Scientist: The target is HxlR, an HTH-type transcriptional activator from Bacillota, and the binder is a 65-residue minibinder.

Target: MATKQELEQYLDELRSCNNENYEGNTECPVKYTLEVIGGKWKLRILVKLLKNDVVRFNELKREIPGITNTMLSNSLRELEKDQLIIRNQYNEMPLRVEYELTNKGKSLLPLLYELYNWGRSQVESNI

Starting design: SLSKKAKKALKEFVKIAKEKGVNDVLIKNMTEVGEQRMEGKSDEESEKISKMMNDIMIPFLLENQ

A model of the two together, with the target as the first chain:
Amino acid sequence: MATKQELEQYLDELRSCNNENYEGNTECPVKYTLEVIGGKWKLRILVKLLKNDVVRFNELKREIPGITNTMLSNSLRELEKDQLIIRNQYNEMPLRVEYELTNKGKSLLPLLYELYNWGRSQVESNI
Amino acid sequence: SLSKKAKKALKEFVKIAKEKGVNDVLIKNMTEVGEQRMEGKSDEESEKISKMMNDIMIPFLLENQ
């Protein structure tokens, strides 16, 4: 888990993030994280890419129940813009497009553990 | 650049994770995370990261793959 020093730094940053010294305090680290991986679909896409090296669009759509083409396309565009994934286009016939994680995207893996662990501890009353 | 001790620790993680049945892609990705976290760290810090990978991440990966 976090060291005592790291936790104290985090708490100091939280206080600064909510400081009203101006309008565009945009980079509270937690707010940044929620904007980057938040929403209904992004974490599910990232988890699939963590478990599968390189994936095509239709493979992702098949593995994420309920996602539409538009929802998936928009989510992938946002993930690419935030540099969590790479879109690789190969000049072939037919055109081949593949998605994979960047190192930044892969670095979320320990964060997923912490989210899982916290969530499990909150809902687990019968385990 | 990784120290010789860090490289040995990462090889041990891969061995243990494979023996336990962790998905090969997850092993690769978690190894790369370990490499990134150990970069430029002391041997003591790298040992803490190695322990987290073996004791915490392997069970998590097994349960959620």

How do they sit together?

Colleague: The structures and outcomes here are all computed, and none has been confirmed by experiment. The binder uses its second and third helices. On helix 2, V25 rests against target K51, N52 and D53, K28 forms a salt bridge with D53, and N29 hydrogen-bonds to the backbone of target L50. On helix 3, M57 and F60 cover a largely hydrophobic target patch of L109, P110, L112, Y113 and Y116. This design is our first reference, and substitutions always refer to the binder.

Scientist: What happens with L26K, V33S, R37K and E63D together?

Colleague: They are predicted to impair binding severely. In the reference, L26 touches target L50 and K51, V33 and R37 meet target P110, and E63 bonds to target Y116 and R120. The new design has no reliable placement. Losing nonpolar side chains may matter, but no single substitution can be blamed.

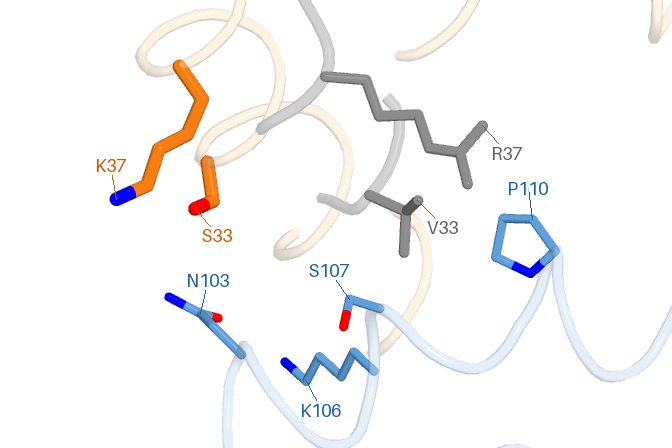
V33S and R37K, overlaid on the reference pose near target N103, K106, S107 and P110, with old side chains gray, new ones orange and target residues blue. Dashes in these pictures mark polar contacts in a single prediction; the description keeps to bonds found in a majority of the models.

Scientist: What about E47L, on helix 3?

Colleague: Predicted binding is essentially unchanged, so the reference stays. Neither glutamate nor leucine makes lasting contact with the target from here.

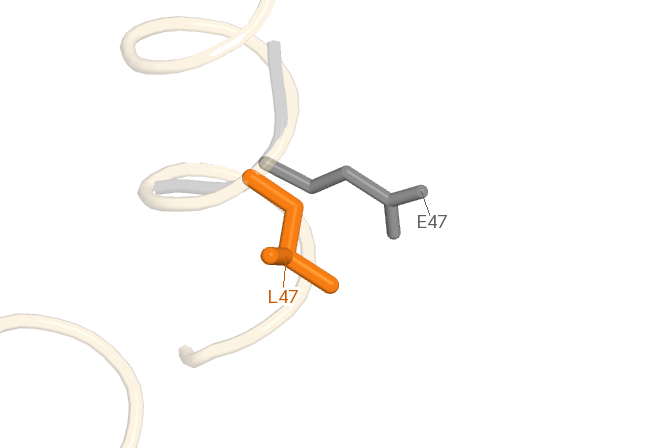
E47L, with no target residue near enough to show.

Scientist: And V25N, on helix 2?

Colleague: That is predicted to impair binding greatly. Valine nestles against target K51, N52 and D53, whereas with asparagine the binder's position becomes uncertain. The side chains are similar in size, which suggests that valine's nonpolar surface or branched shape matters.

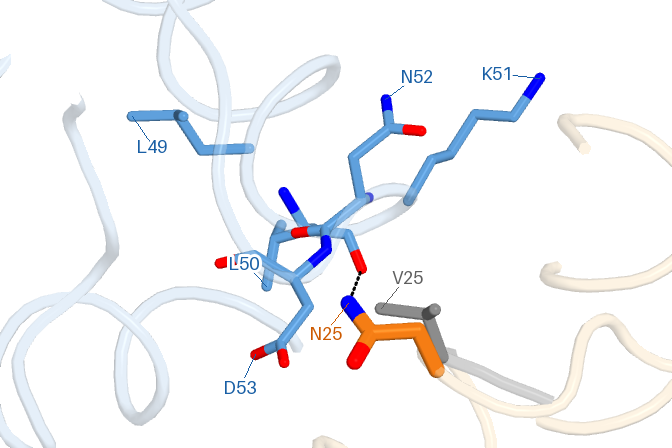
V25N beside target L49 through D53.

Scientist: How does M57Q fare, on helix 3?

Colleague: The prediction is a large impairment of binding. Methionine lies across target L109, P110 and Y113, and no convincing complex emerges with glutamine. Its reach is comparable, but burying an amide there probably costs hydrogen bonds to water without replacing them.

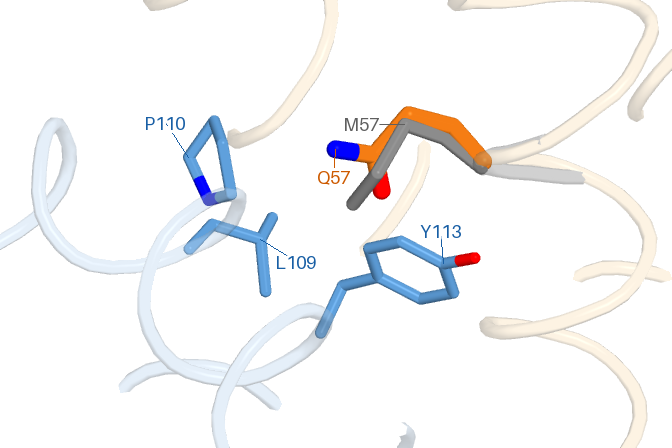
M57Q, overlaid on the reference pose, with target L109, P110 and Y113.

Scientist: What does I56K do, next door?

Colleague: It is predicted to improve binding, and this design becomes the reference. Lysine leans on target Y113 as isoleucine does, while binder E32 stops packing against target K106 but keeps the salt bridge. The contacts don't settle the cause. Possibly lysine's hydrocarbon stem serves the ring while its charged tip suits the surrounding water.

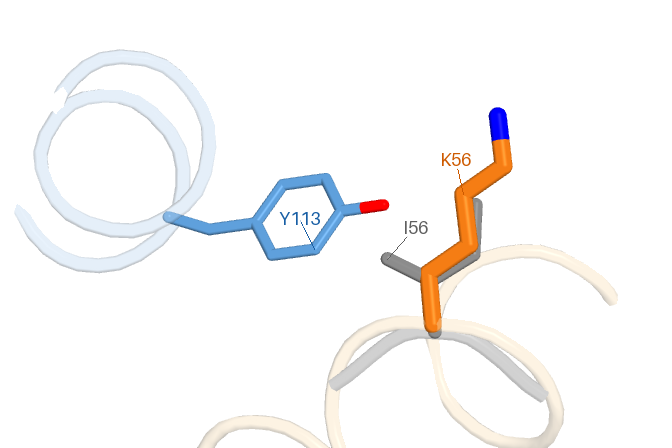
I56K next to target Y113.

Scientist: With K56 in place, what about V33I on helix 2?

Colleague: Isoleucine is predicted to impair binding, so valine stays. It keeps valine's contacts with target K106 and P110 and adds S107 and L109, and binder L61 also gains contact with L109. More contact need not mean a better fit: the extra carbon may crowd a spot that valine already fills.

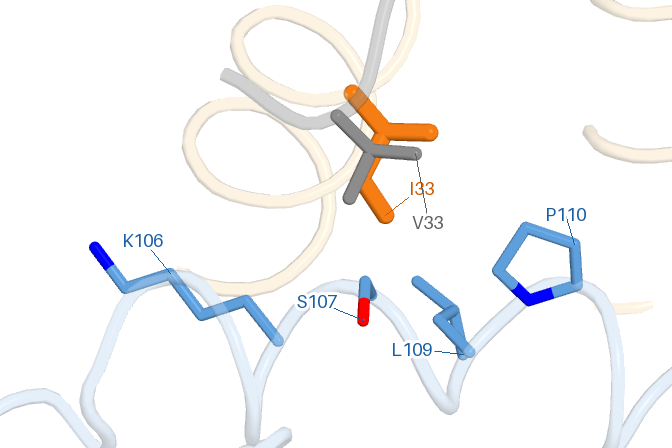
V33I among target K106, S107, L109 and P110.

Scientist: And V25F?

Colleague: Binding is predicted to be strongly impaired. The ring adds target L50 to valine's contacts, but binder L26 loses its hold on target L50 and K51. Binder K28 also leaves target D53 and ends up near the similarly charged K106. The bulk seems to displace its neighbors, so hydrophobicity alone appears insufficient here.

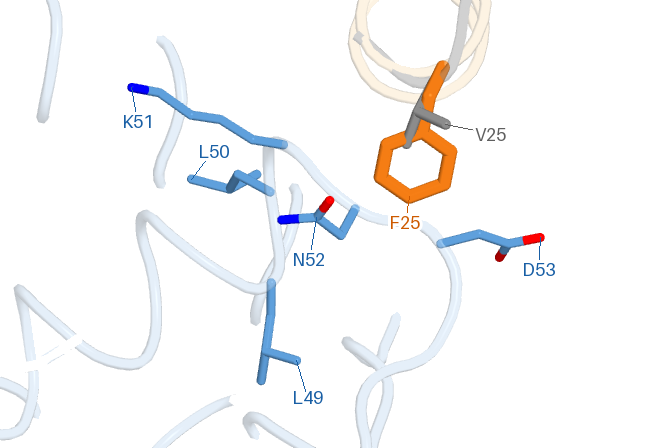
V25F alongside target L49 through D53.

Scientist: What comes of N29S, a turn along the helix?

Colleague: It is predicted to impair binding sharply. In the reference, asparagine hydrogen-bonds to the target's L50 backbone and to K106. With serine, the binder cannot be placed dependably. Serine can form hydrogen bonds too, but is probably too short to span those partners.

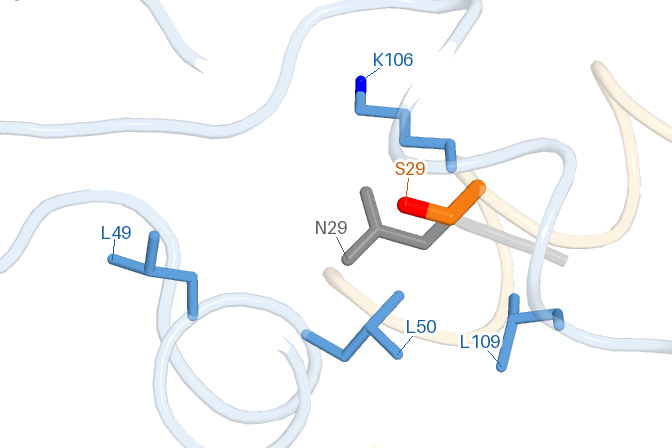
N29S with target L49, L50, K106 and L109.

Scientist: How does M57Q do now that K56 sits beside it?

Colleague: Again, it is predicted to impair binding greatly. Methionine covers target P110 and Y113 in this reference, and the glutamine design has no clear docking arrangement. The apparent need for a nonpolar side chain holds in both backgrounds.

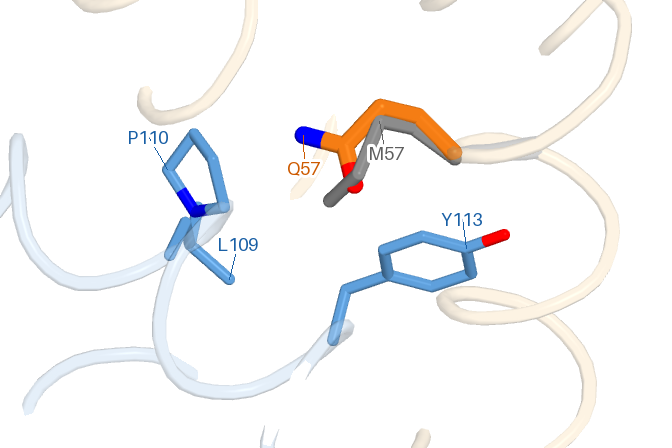
M57Q, superimposed on the reference pose, by target L109, P110 and Y113.

Scientist: Back on helix 2, what about K28H?

Colleague: Histidine is predicted to impair binding. Lysine's salt bridge to target D53 gives way to a glancing contact with target K106. Being shorter and mostly uncharged at neutral pH, histidine is presumably a poorer partner for the aspartate.

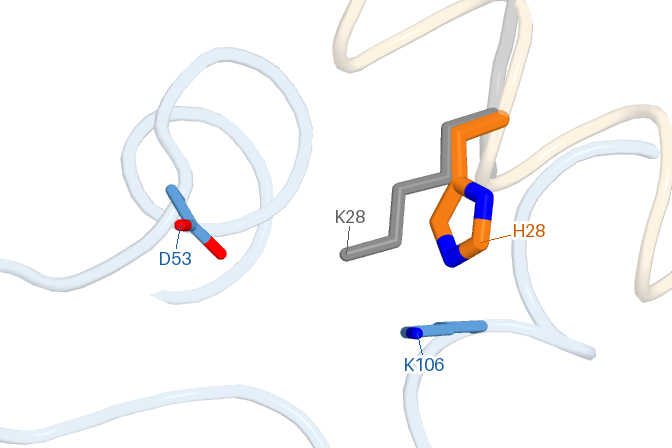
K28H with target D53 and K106.

Scientist: Suppose V25Q, L26M, M30K and F60M come together?

Colleague: That design is predicted to impair binding heavily, and the reference stands. V25 and L26 normally meet the target around K51, M30 touches target L109, and F60 sits against target L112, Y113 and Y116. No trustworthy pose remains. A charge facing leucine, polarity at position 25 or the missing ring could each contribute.

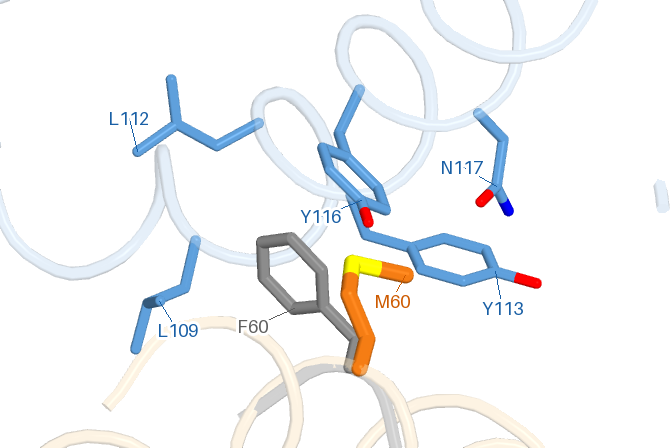
F60M, overlaid on the reference pose, with target L109, L112, Y113, Y116 and N117.

Scientist: And M52F, on the binder's third helix?

Colleague: Here binding is predicted to improve, so F52 joins K56 in the reference. Methionine has no consistent contact with the target, while phenylalanine reaches target P110 and Y113. A rigid aromatic ring suits both proline and tyrosine, and it likely extends the binder's coverage of this patch.

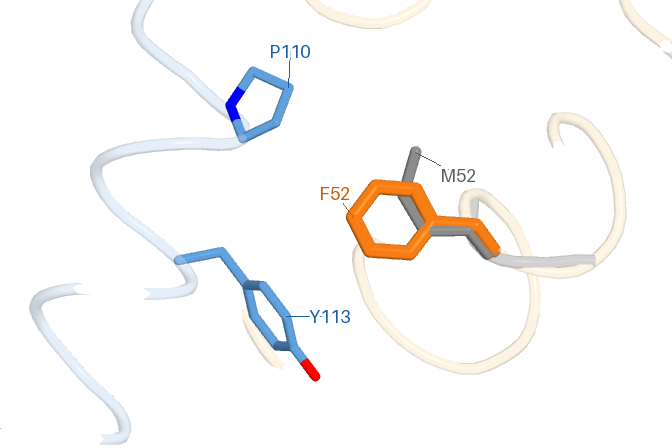
M52F with target P110 and Y113.

Scientist: What is the effect of F60I, farther along that helix?

Colleague: A large impairment of binding is predicted. Isoleucine keeps target Y113 and picks up N117, but loses L112 and Y116. Elsewhere, binder L26, M30 and L61 gain contacts, while N29 loses its hydrogen bond to target K106, V33 leaves K106, and Q36 leaves target N103. The smaller, branched side chain apparently lets the binder settle differently.

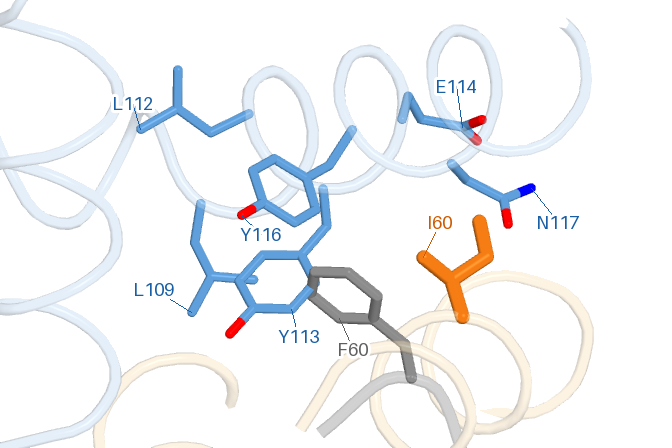
F60I amid target L109, L112, Y113, E114, Y116 and N117.

Scientist: How about N29V?

Colleague: It is predicted to impair binding, so asparagine remains. Valine still touches target K106, but its side chain cannot hydrogen-bond to that residue or the L50 backbone. Binder K28 and Q36 also lose target D53 and N103, respectively. Taken with serine, this suggests the position needs both polarity and suitable reach.

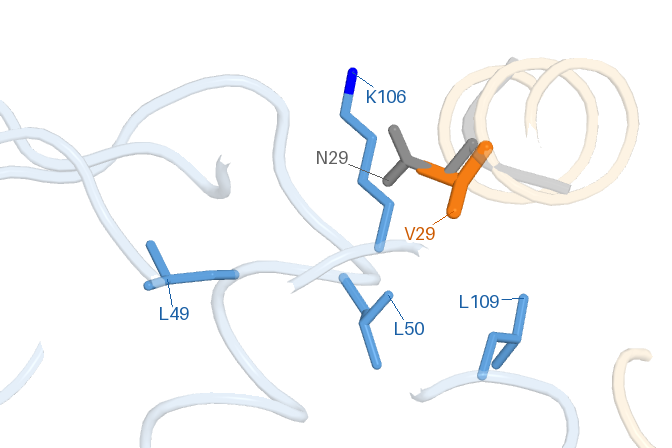
N29V near target L49, L50, K106 and L109.

Scientist: What happens with E19K, N29Q, S50A and E63Y?

Colleague: Together they are predicted to impair binding severely. Positions 19 and 50 stay off the interface. Q29 touches target K106 without asparagine's hydrogen bonds, and binder L26 loses target L50. Y63 only grazes target Y116, giving up glutamate's hydrogen bond there and its salt bridge to target R120. The lost polar bonds are plausible causes, though their effects cannot be separated.

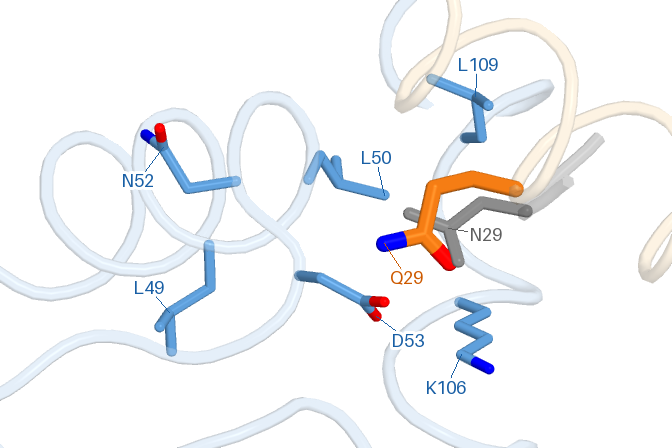
N29Q with target L49, L50, N52, D53, K106 and L109.

Scientist: And with F13Y, E32D, Q36M and R37Q?

Colleague: This set is predicted to improve binding, and all of it enters the reference. Position 13, on helix 1, stays clear of the target. D32 preserves the salt bridge to target K106, M36 takes over glutamine's contact with target N103, and Q37 merely brushes target P110, where arginine packs. Binder K28's salt bridge and N29's hydrogen bond to K106 disappear. The contacts don't explain the gain, and no one substitution earns the credit.

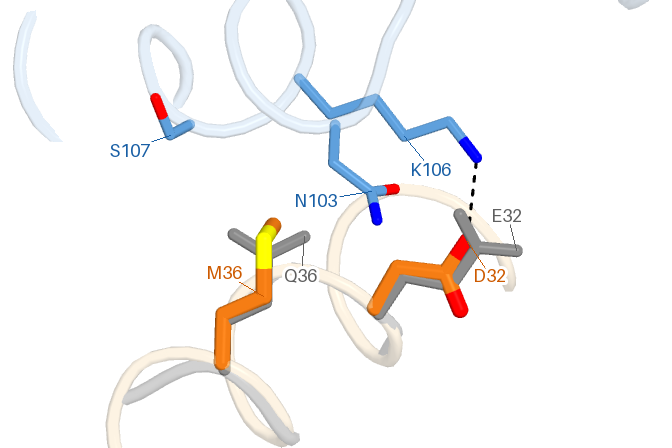
Q36M and E32D beside target N103, K106 and S107.

Scientist: What does S50A do by itself?

Colleague: It leaves predicted binding about where it is, and is not kept. Alanine generally favors helices, but neither side chain engages the target steadily from this helix 3 position.

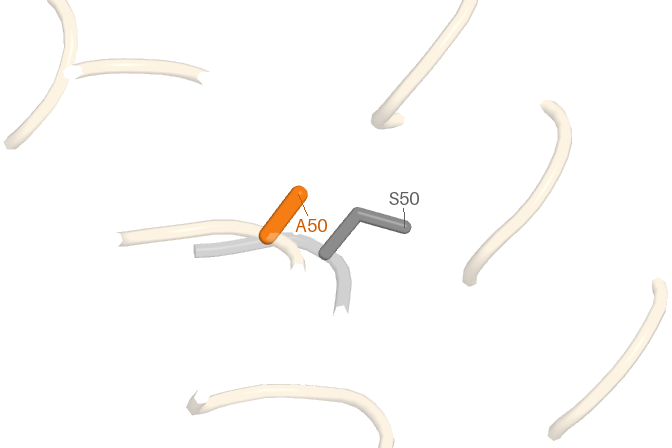
S50A, with no target residue within drawing range.

Scientist: And E47L in this background?

Colleague: No appreciable change in binding is predicted, so glutamate stays. Position 47 remains off the interface either way. Binder F52 loses contact with target P110, without evident cost.

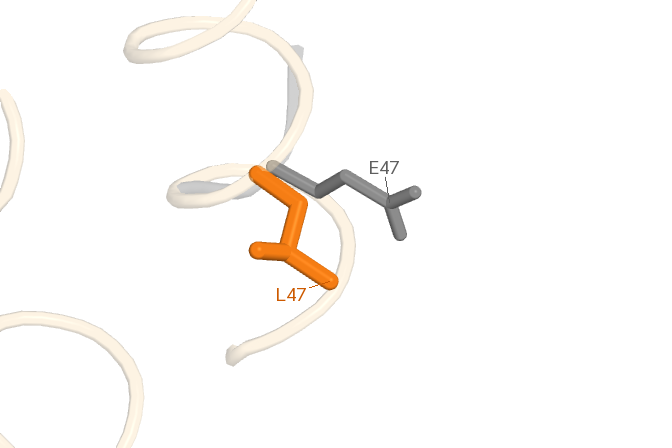
E47L, with no target residue close enough to appear.

Scientist: Which design is best overall?

Colleague: The one carrying F13Y, E32D, Q36M, R37Q, M52F and I56K. These substitutions are predicted to improve binding greatly over the start, and the interface is modelled with confidence.

Final design: SLSKKAKKALKEYVKIAKEKGVNDVLIKNMTDVGEMQMEGKSDEESEKISKFMNDKMIPFLLENQ

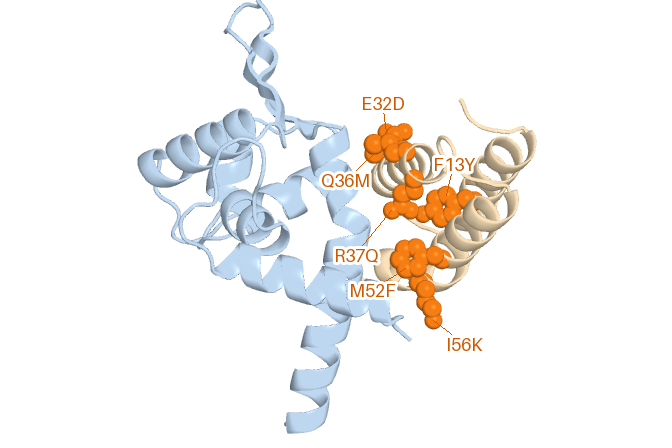
The whole final complex, with the target pale blue, the binder pale orange and side chains that differ from the start as orange spheres.

Scientist: So what does this target want from a binder?

Colleague: The predictions favor nonpolar coverage of the target helix from L109 to Y116, with methionine at binder position 57 and aromatic rings at 52 and 60. Lysine is preferred to isoleucine at 56, beside target Y113. Binder E63 and N64 add polar bonds, though neither is examined alone.

On helix 2, they favor compact valines at 25 and 33, and asparagine at 29 to reach the target's L50 backbone. An acidic residue at 32 pairs with target K106. Lysine does better than histidine at 28, although its salt bridge is absent from the final design.

They argue against polar amides at 25 or 57, extra bulk at 25 or 33, shorter side chains at 29, and trading the ring at 60 for isoleucine. The single substitutions at 47 and 50, away from the interface, bring no predicted benefit.